# A helical minibinder against an acidic surface of an ADF-H domain

The starting design was a 63-residue minibinder that laid its first and third helices against an ADF-H domain-containing protein from Agaricomycetes.

Target sequence: MSRTVDIPQELKTALRKFRFARRDAGHAALVVKINKQKLIMEEVEQYDDISIEDLAEELPENSPRYVLLSYELIHSDGRKSFPLVLLNWAPTSSEMGLLTLHASALIDFQNTADVSKVIEVRDGAEGLTKESIDQKLLHG

Starting design: SRRERTRRQLRRAAEKARVLLAKSRDRALAERFYRQFREYQRRGDLKAFLAARRQLRALVKAQ

In silico complex, binder last:
């Protein structure tokens, strides 16, 4: 019945625009956080072209984020595709209250972003690598 | 707004780069990276900035 964290219309618009943007090279990311004081989700940043290593460095070591990622997946025949993935960035060093709030709103965010693949990232930047994403996208 | 977004991204990236510059024991190398970072900020070149920061991070980690 009640929703704890609101997803504002401007964020819904940004998510849709991100989802339907044309992609031909590189990874793109839209980073979202919960504003604990206002109990709303906010866009933190959007990257049009960023490596996974650089993205991992930009993400906070001690705060959770929802990251909508357009991932450049290179198939064995050399073809590229750009699947959408939700990176559930939830480092274990984060404040427990933030982690709890983040976890409670995850499904609502996922449904709003209309993304089926979720990758859990709990070990900080060490846990977010091109290899780890490839493994999950190729093996499920 | 794209130019504004890039400036914001460069400011955030520069904050993390300053930590790496402070950790570098090779001060001449740190000075060269600092000059590169300033140039990339001036040009608004986030991709080049991040690539340089990646190189510095690897060097700091190896020291």
């Amino acid at each position: 019945m009640s929703r704890t964290v609101d997803i504002p219309q401007e964020l819904k618009t940004a998510l849709r625009k991100f989802r339907f943007a044309r992609r031909d090279a590189g990874h793109a990311a839209l980073v979202v956080k919960i504003n604990k004081q206002k109990l709303i989700m906010e866009e933190v940043e959007q990257y049009d072209d960023i490596s996974i290593e650089d993205l991992a460095e930009e993400l906070p070591e001690n705060s959770p984020r929802y990251v909508l990622l357009s991932y450049e997946l290179i198939h064995s025949d050399g073809r590229k595709s750009f699947p959408l993935v939700l990176l559930n960035w939830a480092p274990t060093s984060s404040e427990m209250g933030l982690l709890t709030l983040h976890a409670s709103a995850l499904i609502d965010f996922q449904n709003t972003a209309d993304v089926s693949k979720v990758i859990e990232v709990r070990d900080g930047a060490e846990g977010l690598t091109k290899e780890s994403i490839d493994q999950k996208l190729l093996h499920g | 707004s794209r130019r504004e977004r890039t400036r914001r991204q460069l400011r955030r990236a520069a904050e993390k780069a300053r930590v790496l510059l402070a950790k570098s024991r090779d001060r001449a190398l740190a000075e060269r990276f600092y000059r590169q970072f300033r140039e990339y900020q001036r040009r608004g070149d986030l991709k080049a900035f991040l690539a340089a920061r990646r190189q510095l991070r690897a060097l700091v980690k190896a020291q």

All structures here were computed rather than measured, as was every judgment of whether a mutation strengthened, weakened or preserved binding.

The site was strongly acidic, running from a strand (Val44 to Tyr47) through a loop into a helix bearing Glu53, Asp54, Glu57 and Glu58. On binder helix 1, Arg5 formed a salt bridge with the target's Asp48, while Arg8 and Arg12 paired with its Glu45. Binder Gln9 hydrogen-bonded to the target's Glu45 and the backbone of its Gln46, and binder Lys16 reached the backbone of target Glu57. On helix 3, Lys47 paired with target Asp49, Leu50 rested against target Asp54, and Arg53, Arg54 and Arg57 met the carboxylates of the target helix.

Each mutant was built on and compared with the best design so far, called the incumbent.

## Around the target's Glu58

The first mutation was R12H, in helix 1, and predicted engagement with the target intensified. Binder Arg12 had shared the target's Glu45 with Arg8. The shorter histidine instead lay against target Glu58 and hydrogen-bonded to it. A contact with the target helix may have been worth more than another charge on a glutamate that already had a partner. This mutant became the incumbent.

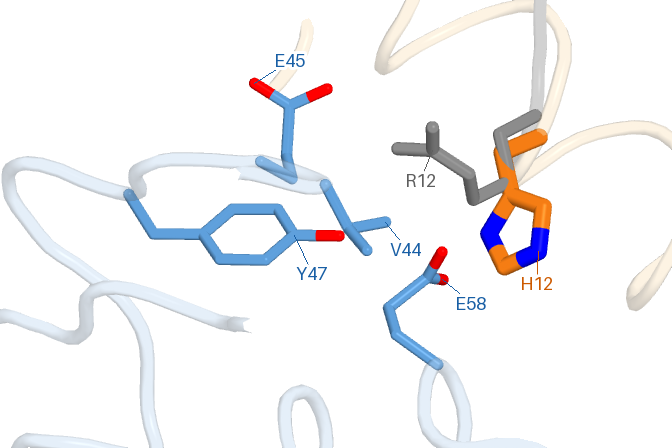
R12H beside target Val44, Glu45, Tyr47 and Glu58, with the old side chain in gray, the new one in orange and target residues in blue. Here and below, any dashes link polar atoms that lie close in one sampled model; only those that persist from model to model count as bonds in the text.

With H12Q in place, the target was predicted to be engaged less well than by the incumbent. Glutamine hydrogen-bonded to the side chain and backbone of target Glu58 but lacked the close packing of the histidine. The flat ring may therefore have supplied something that hydrogen bonding alone did not replace. His12 stayed.

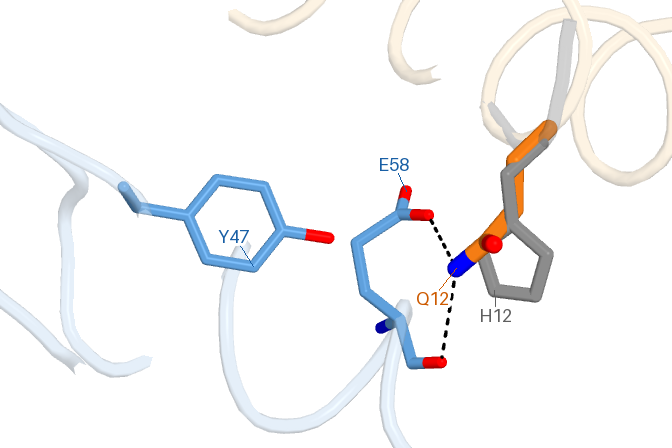
H12Q with target Tyr47 and Glu58.

Taken alone, R53P in helix 3 was expected to make binding less tight. Binder Arg53 had lain along target Glu57 and formed salt bridges with it and Glu58, whereas proline made no lasting contact. Elsewhere, the binder's His12 and Lys16 lost their packing against target Glu58, and Lys16 lost its backbone hydrogen bond. New contacts, including a salt bridge from Lys16 to that same glutamate, apparently did not compensate. Proline removes the charge and tends to distort a helix, and either effect could have contributed. The mutation was dropped.

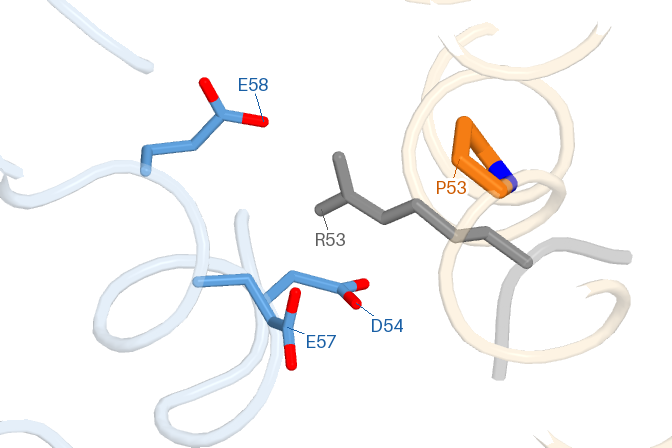
R53P with target Asp54, Glu57 and Glu58.

For R5T/R53Y, the computed result was a large loss of binding relative to the incumbent. The mutations removed the arginine that had paired with target Asp48 and the one that had paired with target Glu57 and Glu58. The mutant could not be placed reliably on the target, so its new contacts were unknown. Losing positive charge from both helices was a plausible cause, but neither mutation could be blamed separately, and neither was kept.

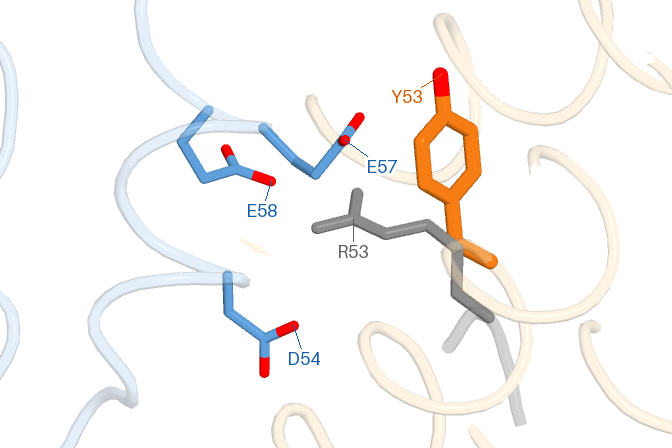
The R53Y mutation of R5T/R53Y, with target Asp54, Glu57 and Glu58.

The H12Q/L50F mutant was predicted to associate far more readily than the incumbent. Binder Leu50 had touched only the target's Asp54, but the larger phenylalanine spread across its Ile50, Asp54 and Glu58. Binder Gln12 kept a hydrogen bond to target Glu58.

Because H12Q alone had been unfavorable, the gain pointed to L50F, at least alongside Gln12. Even an acidic surface offers nonpolar area, here an isoleucine and the carbon stems of the acidic side chains, and the ring probably covered it better than leucine had. Both mutations were carried forward.

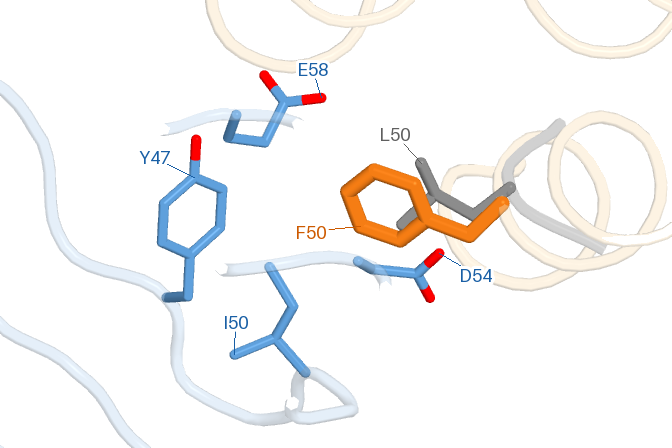
The L50F mutation of H12Q/L50F, with target Tyr47, Ile50, Asp54 and Glu58.

With Q12Y, modelled engagement faded sharply. Tyrosine only grazed target Glu58, to which glutamine had hydrogen-bonded, and binder Arg57 lost a salt bridge with target Asp54. Histidine had been accommodated here earlier, so the difficulty was probably tyrosine's size and the placement of its polar group rather than aromatic character itself. Gln12 was retained.

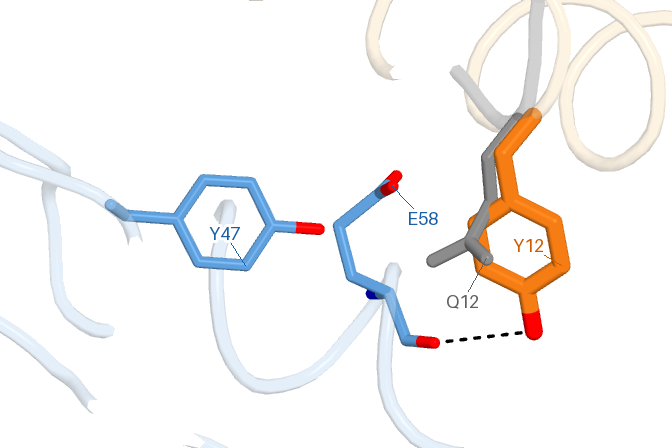
Q12Y with target Tyr47 and Glu58.

## Facing the target's strand and acidic helix

With R8Y/R54S in place, the target was predicted to be engaged far less well than by the incumbent. Binder Arg8 had formed a salt bridge with Glu45 on the target strand, and binder Arg54 with Asp54 on the target helix. Neither replacement carries a charge. No trustworthy arrangement of the complex emerged, and this mutant alone could not show how the cost was divided. Both mutations were discarded.

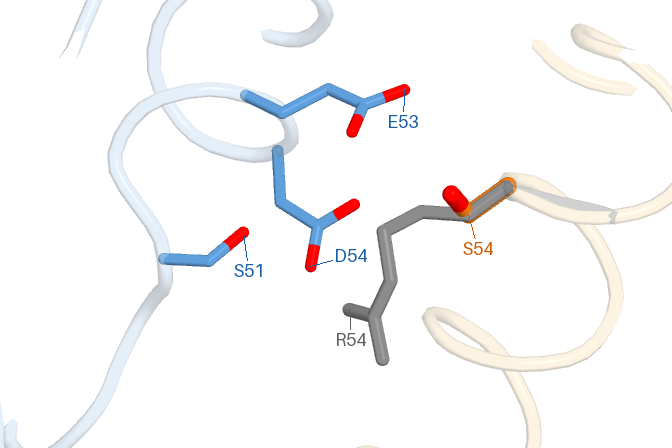
The R54S mutation of R8Y/R54S, with the mutant laid onto the earlier design's pose beside target Ser51, Glu53 and Asp54.

The single mutant R54L was expected to bind much less tightly than the incumbent. Leucine still leaned on target Glu53, as arginine had, but gave up the packing and the salt bridge with target Asp54. Since leucine is comfortable in a helix, the loss probably reflected that missing partnership rather than a damaged fold. The binder kept Arg54.

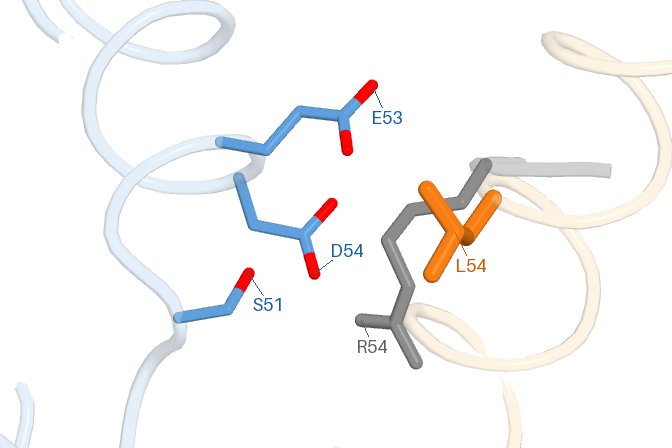
R54L with target Ser51, Glu53 and Asp54.

For A13N, in helix 1, the computed outcome was a large loss of binding. Alanine and asparagine both merely brushed target Glu58, so the position's own contacts explained little. Its neighbors did change: binder Gln12 lost its hydrogen bond to target Glu58, and binder Lys16 lost its hold on target Glu57. Meanwhile the binder's Arg2, Arg5 and Phe50 gained packing against the target's Asp48, Gln46 and Tyr47, respectively. Asparagine is larger than alanine and less suited to helices, and it may have shifted how helix 1 sat. Ala13 remained.

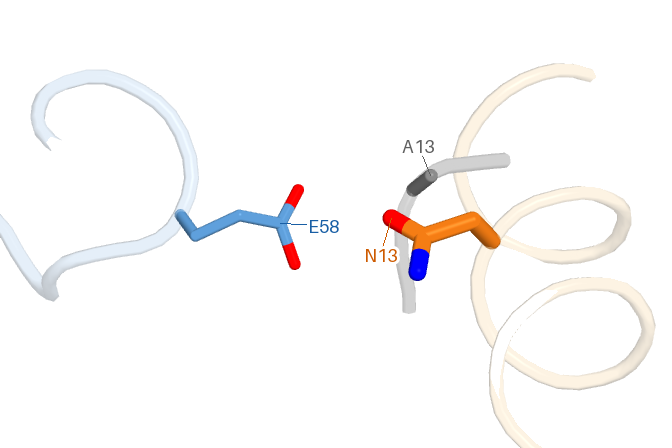
A13N with target Glu58.

The F50R mutant was predicted to associate far less readily than the incumbent. Arginine still lay against the target's Ile50 and Asp54, and it replaced the ring's packing on Glu58 with a salt bridge. However, binder Gln12 lost a hydrogen bond to that glutamate, and binder Lys16 no longer rested against it. Together with the leucine comparison, this suggested that position 50 benefited from a broad nonpolar face more than from a complementary charge. Phe50 stayed.

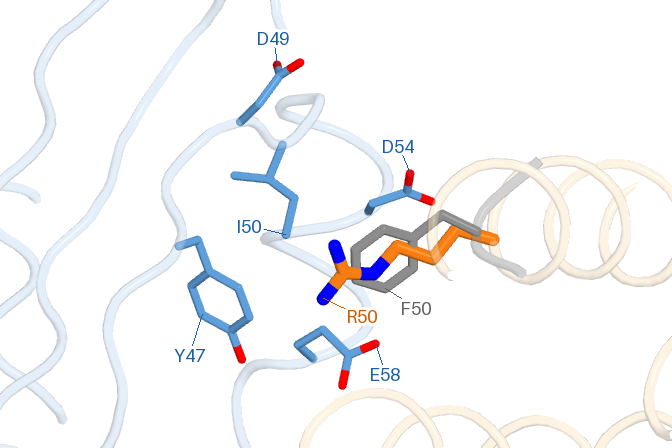
F50R with target Tyr47, Asp49, Ile50, Asp54 and Glu58.

## The end of helix 3 and the charged contact face

With L59R, near the end of helix 3, predicted engagement intensified. Neither leucine nor arginine made a persistent contact with the target, so contacts did not explain the gain. Extra positive charge might have added longer-range attraction to the acidic site, although that remained conjecture. The mutant became the incumbent.

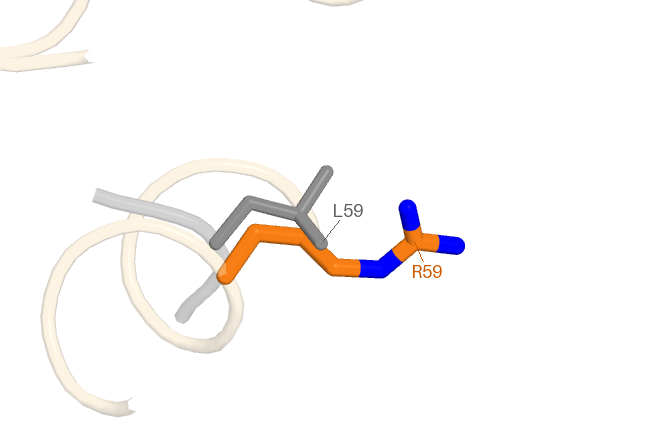
L59R, with no target residue close enough to be drawn.

Once K16E was introduced, the target was engaged far less well in the model. Binder Lys16 had hydrogen-bonded to the backbone of target Glu57 and lain against both it and Glu58, while glutamate found no stable partner. Binder Gln12 also lost its hydrogen bonds to target Glu58, and binder Arg53 its packing on target Glu57, although the binder's Arg2 and Arg5 gained contacts near the target strand. A carboxylate cannot donate lysine's hydrogen bond and was probably repelled by the nearby acids. Lys16 was kept.

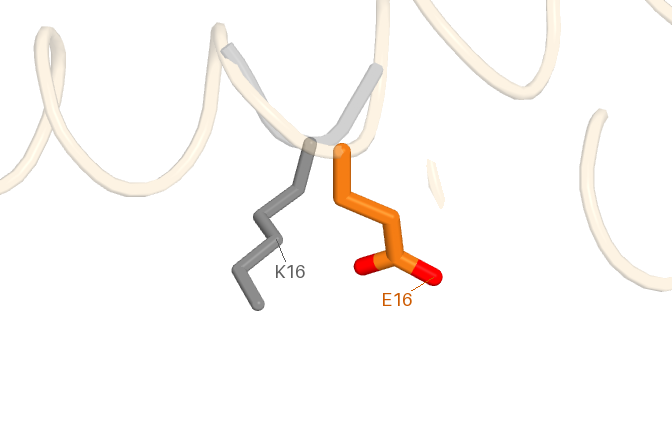
K16E, with the old binder laid onto the new pose and no target residue close enough to be drawn.

On its own, R8M was expected to loosen binding greatly. The salt bridge from binder Arg8 to target Glu45 disappeared, and methionine made no sustained contact in its place. Methionine is also long and flexible, so the charged tip was probably what mattered. With Arg12 already replaced, Glu45 may have depended on Arg8 for its countercharge. The mutation was not retained.

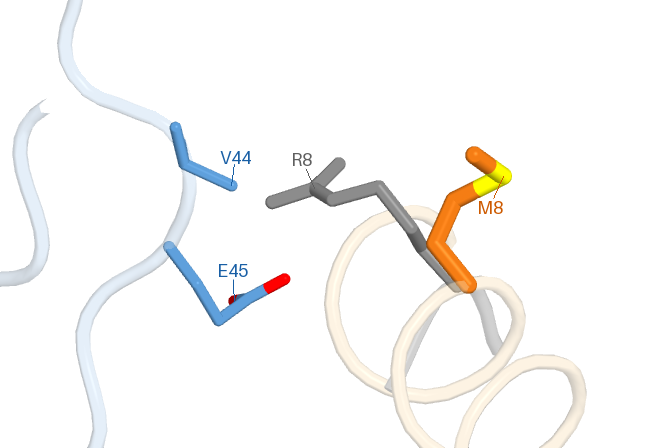
R8M with target Val44 and Glu45.

For R54F/R57K, predicted binding showed a loss relative to the incumbent. Like leucine before it, phenylalanine at binder position 54 touched target Glu53 but not Asp54. Binder Arg57 had formed salt bridges with the target's Glu53, Asp54 and Glu57, whereas lysine paired only with Glu57. Arginine's broad guanidinium group can span neighboring carboxylates more easily than lysine's amine, which may explain the narrower reach. The separate costs of the mutations were unresolved, and both arginines stayed.

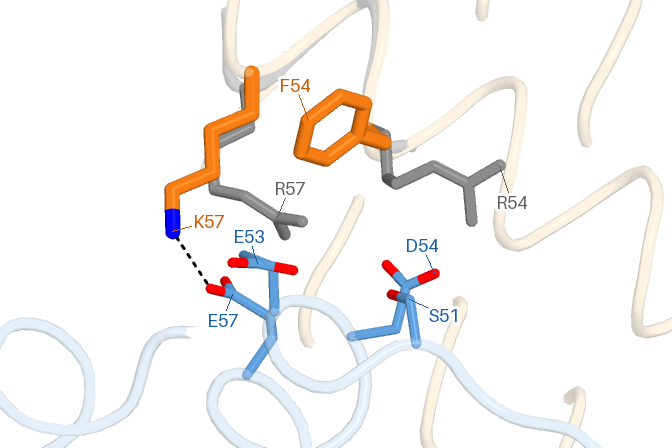
R54F/R57K with target Ser51, Glu53, Asp54 and Glu57.

## Helix 2, behind the interface

The R38E mutant was predicted to associate about as readily as the incumbent. Neither side chain at this binder position held a contact with the target. The contrast with K16E suggested that the cost of a charge reversal depended on its location, and it cautioned against explaining L59R by net charge alone. The incumbent was unchanged.

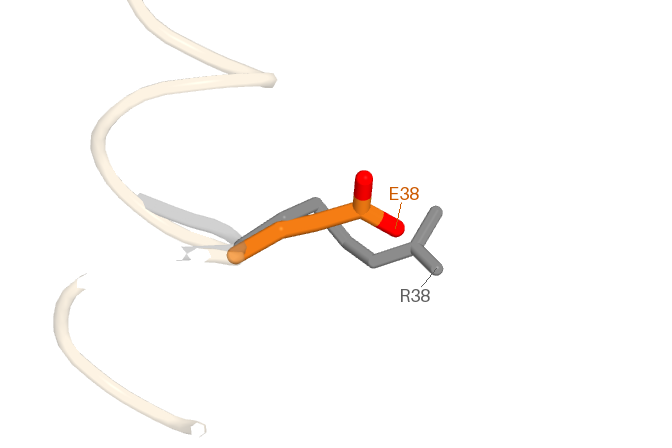
R38E, with no target residue near enough to be drawn.

With F37L, modelled engagement remained about steady. Binder position 37 had no lasting contact with the target before or after, and the smaller hydrophobic residue was apparently tolerated. The mutation was not carried forward.

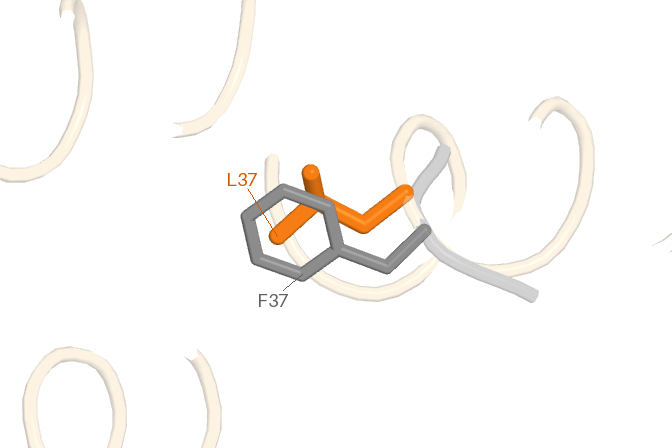
F37L, with no target residue near enough to be drawn.

## The interface as a whole

The best design overall carried R12Q/L50F/L59R relative to the start. It was predicted to bind far better than the starting design, and its interface was modelled with confidence.

Final design: SRRERTRRQLRQAAEKARVLLAKSRDRALAERFYRQFREYQRRGDLKAFFAARRQLRARVKAQ

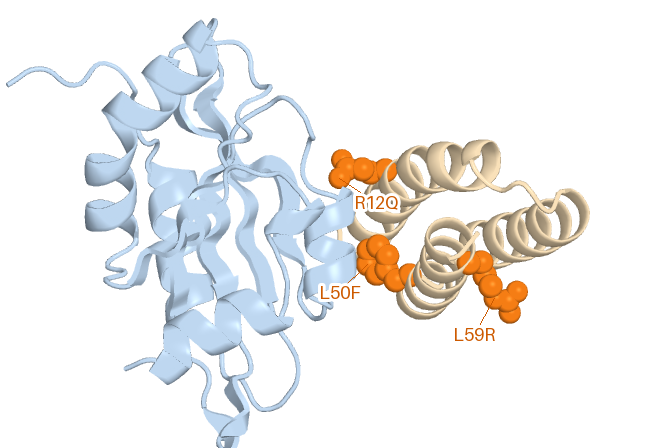
The whole final complex, with the target in pale blue, the binder in pale orange and the side chains that differ from the start as orange spheres.

The predictions favored a binder with an aromatic contact set among well-placed positive charges. Of the residues tried at binder position 50, phenylalanine did best, covering the target's Ile50, Asp54 and Glu58. Beside it, binder Arg53, Arg54 and Arg57 paired with the acidic helix. On helix 1, Arg8 and Gln9 held target Glu45, Arg5 met target Asp48, and Lys16 donated a hydrogen bond to the backbone of target Glu57. Single mutations supported the charges of Arg8, Lys16 and Arg54 most clearly, whereas Arg5 and Arg57 were changed only in combination and Gln9 was never varied.

At binder position 12, the predictions favored a medium-sized polar residue able to hydrogen-bond to target Glu58. Histidine outperformed glutamine alongside Leu50 but was not tried with Phe50. Alanine was preferred to asparagine at position 13, and arginine to leucine at position 59, the latter without an evident contact. The changes to avoid, by these predictions, were uncharged replacements for the salt-bridging arginines, an acid at position 16, proline within helix 3, a bulky tyrosine at position 12, and trading the ring at position 50 for another positive charge.